# Side-chain swaps in a minibinder against holo-[acyl-carrier-protein] synthase

A surface that mixes arginines with aromatic rings poses a double problem. A binder must cover the nonpolar patches while giving each charged group either a partner or access to water. This largely helical site on holo-[acyl-carrier-protein] synthase is such a surface, and its partner here is a 92-residue minibinder.

Target sequence: MILGIGTDLCDIRRIENSLERFGERFTHRVFTDGEREKCDRRAARGPSYARRFAAKEACAKALGTGMSQGVFWRDMEVINAASGQPTLRLTGGAREHLARMVPPGHEARLHVTLTDEPPLAQAFVIIEAVPVAGAS

Starting binder: SPDYSGLSLYPQIVLDEFDHLMRALAAVFRANGSDPVAAVNRVFDAFMINNDFVEVIAELVGASDPRYRLLKRLYDRVEASGLASEERRRHR

The predicted pose of the binder on its target:
Amino acid sequence: MILGIGTDLCDIRRIENSLERFGERFTHRVFTDGEREKCDRRAARGPSYARRFAAKEACAKALGTGMSQGVFWRDMEVINAASGQPTLRLTGGAREHLARMVPPGHEARLHVTLTDEPPLAQAFVIIEAVPVAGAS
Amino acid sequence: SPDYSGLSLYPQIVLDEFDHLMRALAAVFRANGSDPVAAVNRVFDAFMINNDFVEVIAELVGASDPRYRLLKRLYDRVEASGLASEERRRHR
Repeated sequence: MILGIGTDLCDIRRIENSLERFGERFTHRVFTDGEREKCDRRAARGPSYARRFAAKEACAKALGTGMSQGVFWRDMEVINAASGQPTLRLTGGAREHLARMVPPGHEARLHVTLTDEPPLAQAFVIIEAVPVAGAS
Repeated sequence: SPDYSGLSLYPQIVLDEFDHLMRALAAVFRANGSDPVAAVNRVFDAFMINNDFVEVIAELVGASDPRYRLLKRLYDRVEASGLASEERRRHR
């Protein structure tokens, strides 16, 4: 069953402005070490950071919290599955909130898609509850 | 919450977090009677409060702002206590 849905459009130019003006002050506040490592390897870092920023905003909307109720930017990490498909790893308050949304006998599954068409980056997040195998 | 949509992105994020931080600290003081430094430290660990954050707040709201003065006082006490998490200490 679907527990939540969220989308966000991020203006890449706003990300690029913050990268230029604030550098690591910005990136350390919002992004995990793993995310920064991936984004900083790119020749054009702005779109990479903007997709992840949009993903975190979309995830916070899907949780129904926004960046409040103990849900912080770095609690939501964009990672890639072995297939290369993007997903989100939730930690701290974001993970705790997600756990409260999931019915007994179920586990959460996040579906993430990211794209950009300059000057915009977009993310779409669906939070699904699926039955735990053997929980019938 | 105040509307920060006219600011560049990073200041907007920091001021939003500052507003939430102040509400969290108010709740700590209402709930905790005996050891506010440890409870304040747990909030600072969750928010990843470091020296850079405190300095940016001073730049954005001014050093005379009462909320900034409270933040600075609490930050200095928590730092002196040595309670900050390893992760937060790495990003001072």

All structures and binding changes described here are computed predictions, not experimental observations. Each design is built on and compared with the reference, the best design so far, which is initially the starting binder. Swaps are carried forward only where stated.

## A46I

If A46I were made, binding would probably stay about the same. In the binder's second helix, alanine only grazes target Phe72, whereas the larger isoleucine rests against it. Binder Leu7 gains a backbone hydrogen bond to target Arg14, while binder Met48 leaves target Arg74.

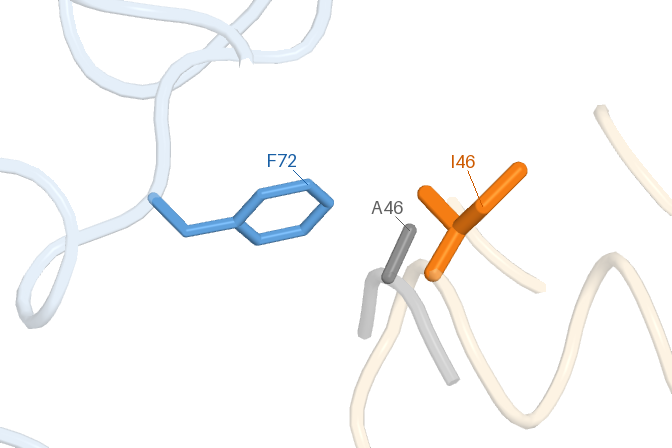
A46I beside target Phe72, with the old side chain gray, the new one orange and the target blue. In every panel, a dashed line is a polar contact in that particular model; the discussion ignores those that don't recur across predictions.

## F53K

The F53K variant shows greatly reduced predicted binding. Binder Phe53, in the third helix, lies against target Arg29. Lysine keeps that contact but brings a like charge close, and the backbone hydrogen bonds from binder Phe47 and Met48 to that arginine disappear. Repulsion is a likely cause.

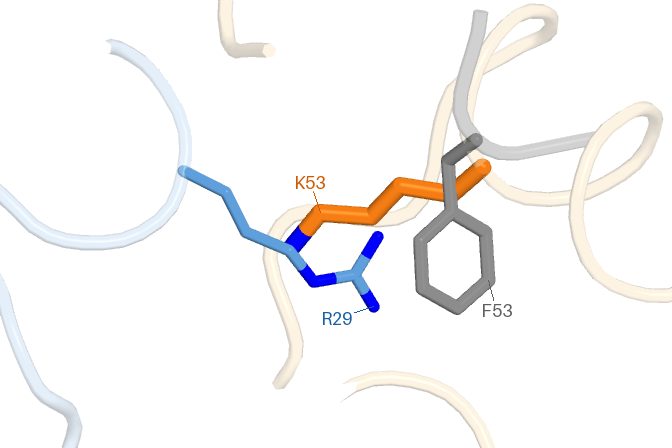
F53K in the binder, beside target Arg29.

## I13Y

Carrying I13Y, the binder is expected to bind worse than the reference. Its first-helix Ile13 nestles against target Phe53 and Trp73. Tyrosine keeps both and hydrogen-bonds to target Glu57, but the binder shifts, and its Tyr10 no longer lies against target Arg25 and Arg29. The ring may be too bulky for the original fit.

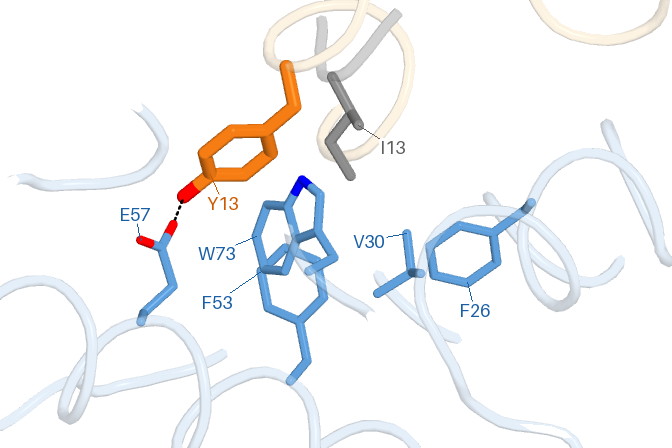
I13Y among target Phe26, Val30, Phe53, Glu57 and Trp73.

## H20S

By the model's reckoning, H20S gives about as good a binder as the reference. First-helix His20 leans on target Ser68, while the shorter serine finds no lasting partner. That contact appears dispensable, although a new hydrogen bond from binder His91 to target Arg74 may compensate.

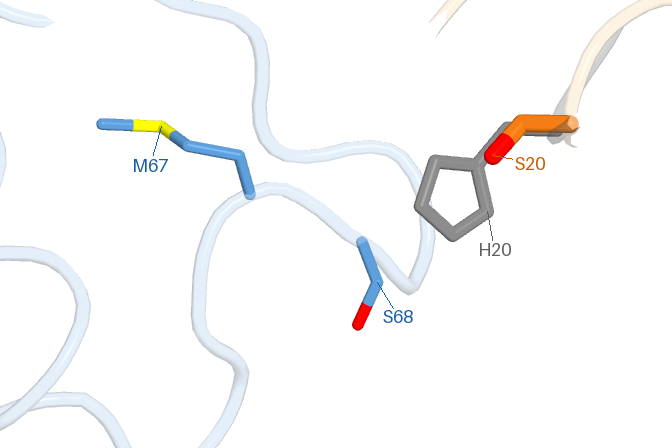
H20S near target Met67 and Ser68.

## Y10I

The predicted outcome of Y10I is a severely destabilized complex. First-helix Tyr10 fits among target Phe22, Arg25, Phe26 and Arg29. It hydrogen-bonds to the backbone of that Arg25 and, through its own backbone, to target Ser18. With isoleucine, the binder cannot be placed reliably. A short, branched side chain presumably replaces neither the broad ring nor its hydroxyl.

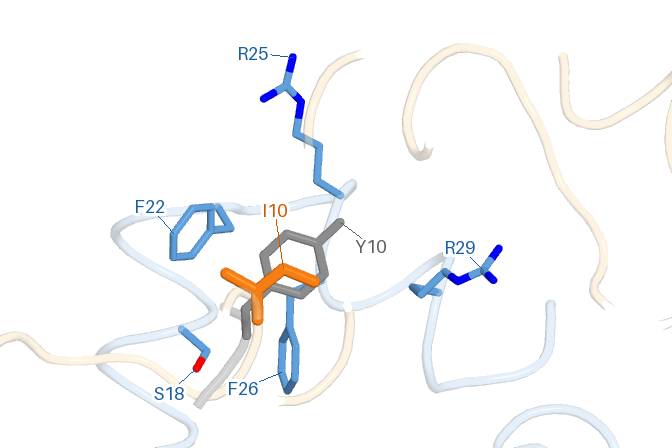
Y10I among target Ser18, Phe22, Arg25, Phe26 and Arg29.

## N50M

Following N50M, modelled binding is sharply reduced. Asn50, in a binder loop, only brushes target Arg29, yet methionine leaves the docking uncertain. So slight a contact does not explain the loss; asparagine may help shape the loop.

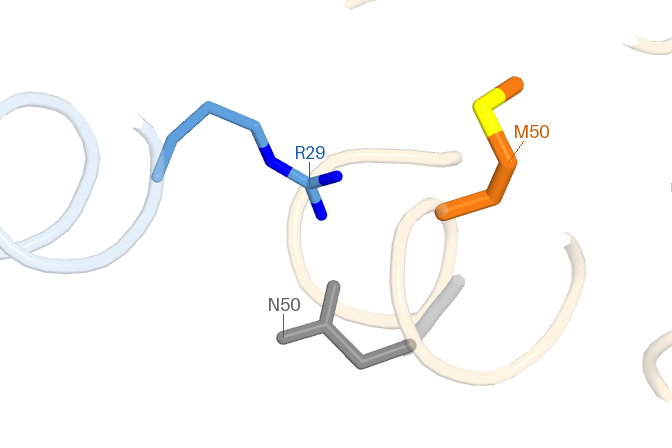
N50M overlaid on the reference pose, near target Arg29.

## I49R

If I49R were made, binding would probably be badly compromised. Ile49, in the same binder loop, scarcely reaches target Arg29, and the variant has no dependable placement. A positive charge near that arginine is a plausible liability.

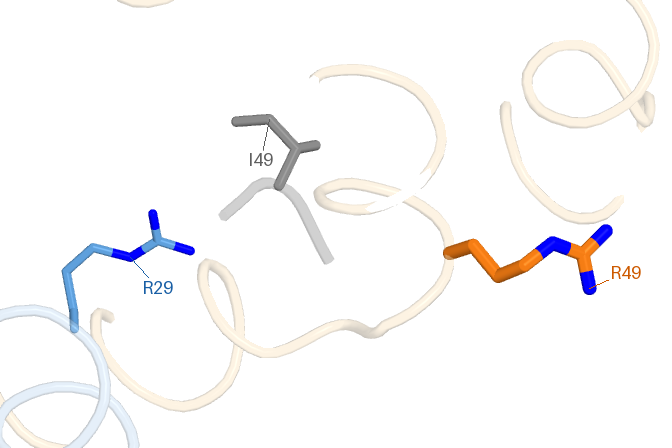
I49R overlaid on the reference pose, near target Arg29.

## E87R

The E87R variant shows essentially unchanged predicted binding. Neither side chain at this fifth-helix position holds a steady contact with the target, which may be why charge reversal is tolerated. Binder His20 and Met48 lose their packing against target Ser68 and Arg74, respectively, at no evident cost.

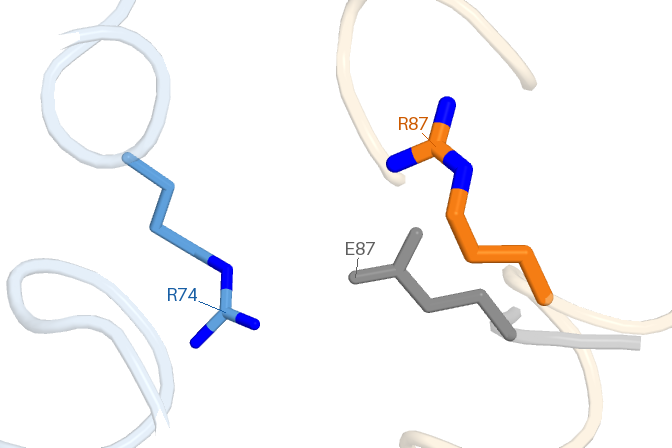
E87R with target Arg74.

## E59L

Carrying E59L, the binder is expected to bind much like the reference. Third-helix Glu59 forms a salt bridge with target Arg25, which leucine merely skims. Binder Glu55 takes up the pairing instead.

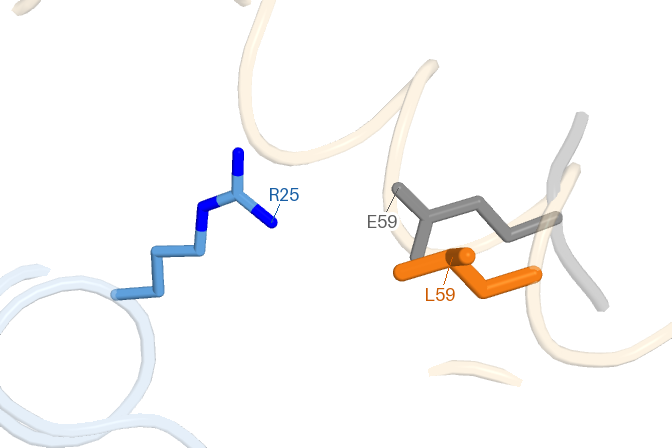
E59L beside target Arg25.

## E17R

By the model's reckoning, E17R gives a far weaker binder than the reference. First-helix Glu17 forms a salt bridge with target Arg29, and with arginine there, no convincing complex emerges. The swap probably turns attraction into repulsion.

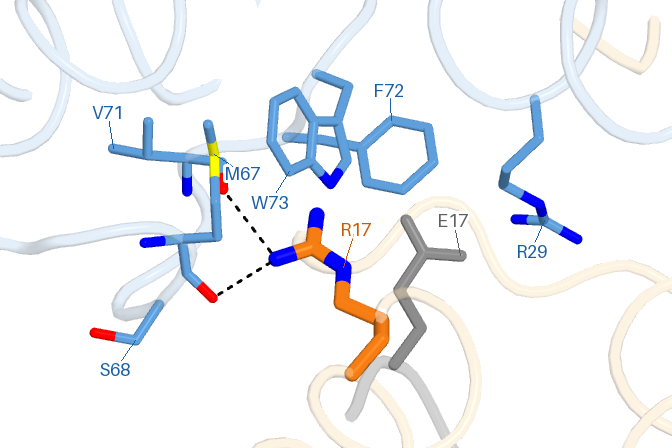
E17R with target Arg29, Met67, Ser68, Val71, Phe72 and Trp73.

## L9N and Y10M

The predicted outcome of L9N with Y10M is a greatly destabilized complex. In the first helix, binder Leu9 covers target Arg14, Ile15 and Phe53, next to the surface held by binder Tyr10. Making the leucine polar and removing the ring leaves no trustworthy pose. Lost nonpolar packing is a likely reason, but the swaps' shares cannot be separated.

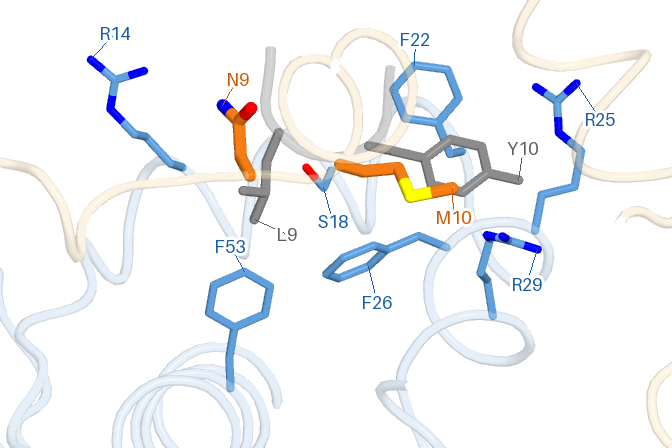
L9N and Y10M with target Arg14, Ser18, Phe22, Arg25, Phe26, Arg29 and Phe53.

## E87W

Following E87W, computed binding falls steeply. Binder Glu87 has no persistent target partner in the reference, yet tryptophan leaves the binder's placement unresolved. The contacts do not explain this. Since arginine is tolerated, the aromatic bulk is a likelier cause than loss of the acid.

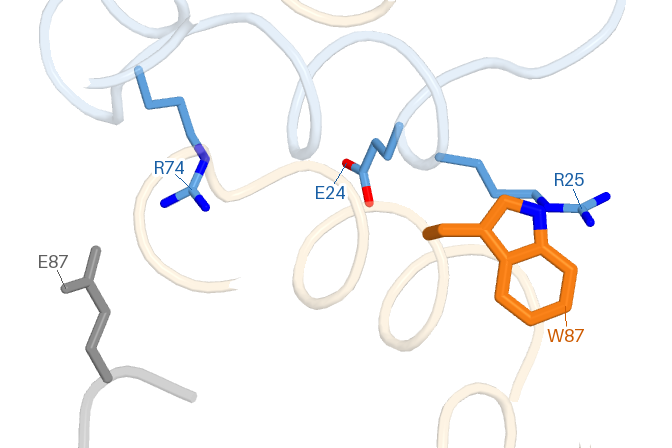
E87W overlaid on the reference pose, with target Glu24, Arg25 and Arg74.

## E17W

If E17W were made, binding would probably be severely compromised. Tryptophan cannot reproduce the salt bridge from binder Glu17 to target Arg29, and no reliable pose is found. Both this neutral ring and arginine fare badly, suggesting that the position needs an acid, has little spare room, or both.

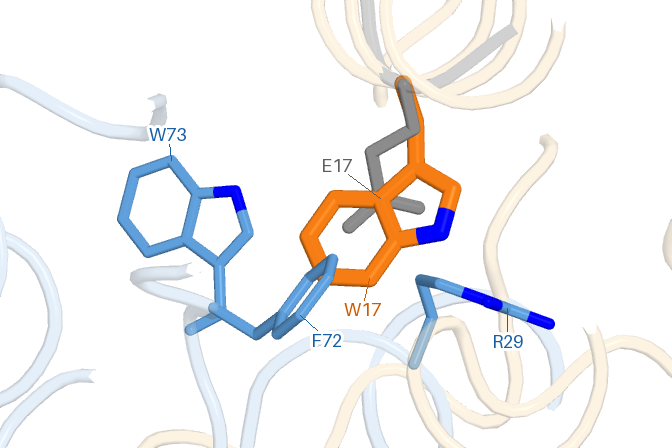
E17W overlaid on the reference pose, with target Arg29, Phe72 and Trp73.

## E17D and N41D

The design with E17D and N41D shows little change in predicted binding. Binder Asp17 preserves the salt bridge to target Arg29 despite its shorter reach, consistent with charge mattering more than exact length. Second-helix position 41 makes no sustained target contact before or after.

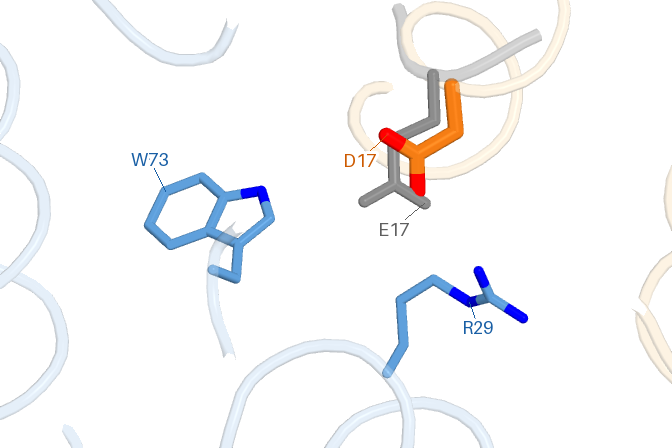
E17D beside target Arg29 and Trp73.

## Q12E and I13F

Carrying Q12E and I13F, the binder is expected to bind far worse than the reference. In its first helix, Glu12 turns a hydrogen bond with target Arg14 into a salt bridge, while its Phe13 keeps target Trp73 but trades target Phe53 for Val30. The binder shifts, and its His20 and Phe47 lose their packing. The shift recalls I13Y and suggests crowding by a ring, though neither swap is tested alone.

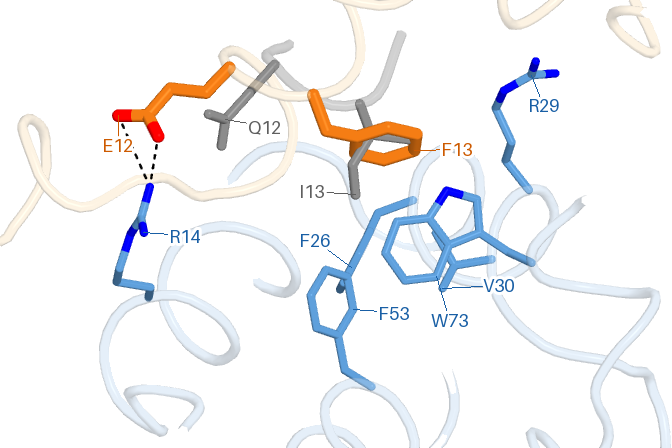
Q12E and I13F with target Arg14, Phe26, Arg29, Val30, Phe53 and Trp73.

## A39D

By the model's reckoning, A39D gives a much weaker binder. Neither residue at this second-helix position steadily touches the target, yet the pose moves, and binder Tyr10 and Gln12 lose hydrogen bonds to target Arg25 and Arg14, respectively. The effect seems indirect, perhaps a charge disturbing the binder's own packing.

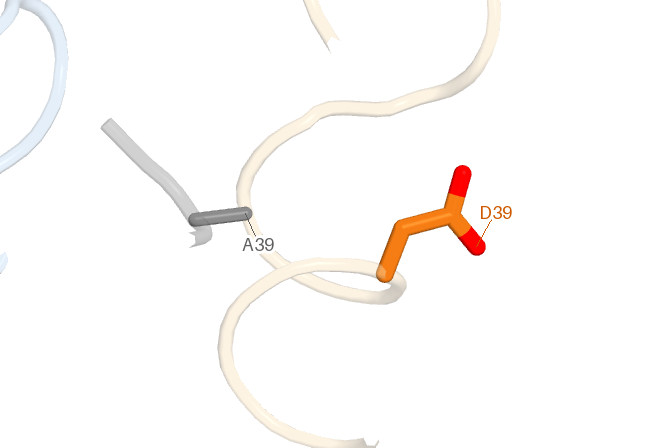
A39D with the earlier binder overlaid on the new pose and no target residue near enough to draw.

## M48H

The predicted outcome of M48H is a more stable complex. At this binder loop position, histidine retains methionine's backbone hydrogen bond to target Arg29 and its packing against target Arg74, and adds a hydrogen bond to target Asp75. Binder His91 also engages target Arg74, although binder Tyr10 loses its hydrogen bond to target Arg25. A polar ring plausibly suits this charged patch better than a thioether. This design becomes the reference.

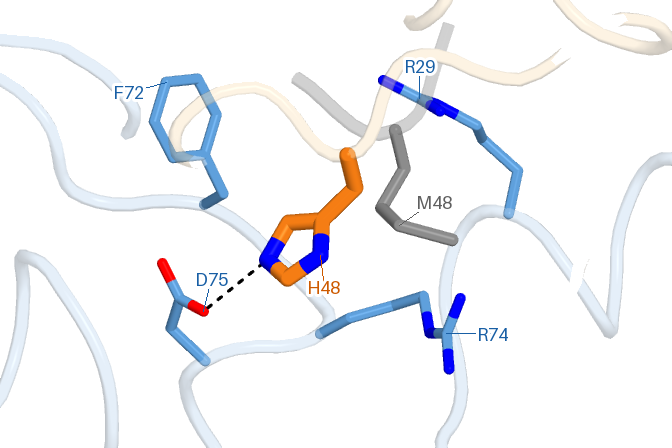
M48H with target Arg29, Phe72, Arg74 and Asp75.

## S8P and F47A

Following S8P and F47A, modelled binding is enhanced over the M48H reference. Just before the binder's first helix, Ser8 hydrogen-bonds to target Asn17 and Arg21; proline instead rests on target Phe22 and may stiffen the loop. Second-helix Ala47 keeps phenylalanine's backbone hydrogen bond to target Arg29 and contact with target Phe72.

Elsewhere, binder Ile13 reaches target Val30, binder Glu17 meets target Trp73, and binder His20 hydrogen-bonds to the backbone of target Gln69. Neither swap can be credited alone, and both join M48H in the new reference.

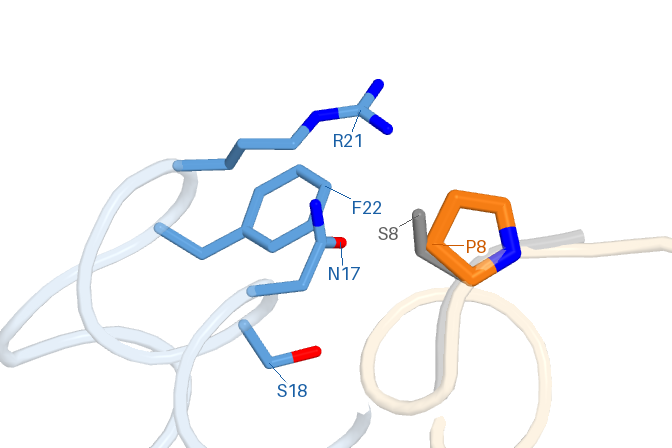
S8P with target Asn17, Ser18, Arg21 and Phe22.

## E59A

If E59A were added, binding would probably be about the same. Alanine gives up the salt bridge from binder Glu59 to target Arg25, and no replacement appears. Together with E59L, this suggests that the pairing contributes little, as is common when water competes for the charges.

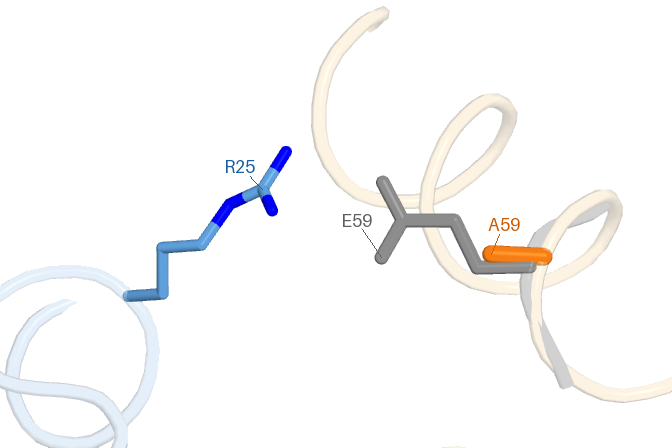
E59A beside target Arg25.

## What the target asks of a binder

The best design carries S8P, F47A and M48H, and is predicted to bind far better than the start, with a confidently modelled interface.

Final sequence: SPDYSGLPLYPQIVLDEFDHLMRALAAVFRANGSDPVAAVNRVFDAAHINNDFVEVIAELVGASDPRYRLLKRLYDRVEASGLASEERRRHR

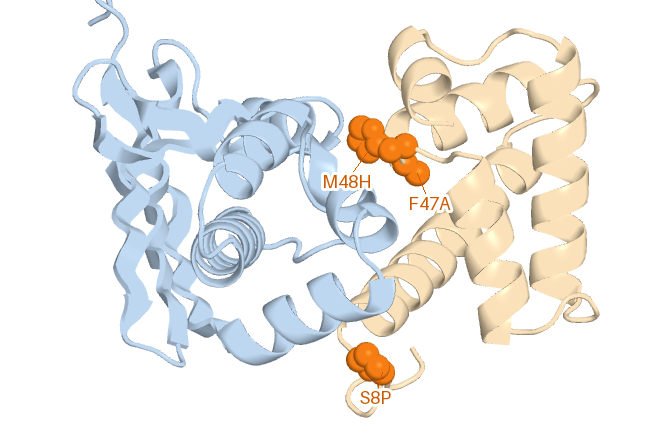
The final complex, with the target pale blue, the binder pale orange and side chains that differ from the start as orange spheres.

The predictions favor a first helix that presents Leu9, Tyr10 and Ile13 to the target's aromatic surface, with a broad ring at 10 and a compact aliphatic side chain at 13. They also favor surrounding target Arg29 with an acid at binder position 17, the ring of binder Phe53, and backbone hydrogen bonds from binder positions 47 and 48. Histidine is preferred at 48, facing target Arg74 and Asp75, as is the combination of proline at 8 and alanine at 47. Binder positions 20, 46 and 59 tolerate the swaps tried.

The predictions disfavor positive charge at binder positions 17, 49 and 53, near target Arg29, and large rings at 13 and 17. They also favor keeping binder Ala39 and Asn50 and avoiding tryptophan at 87, since a swap can be costly even where there is little direct contact to lose.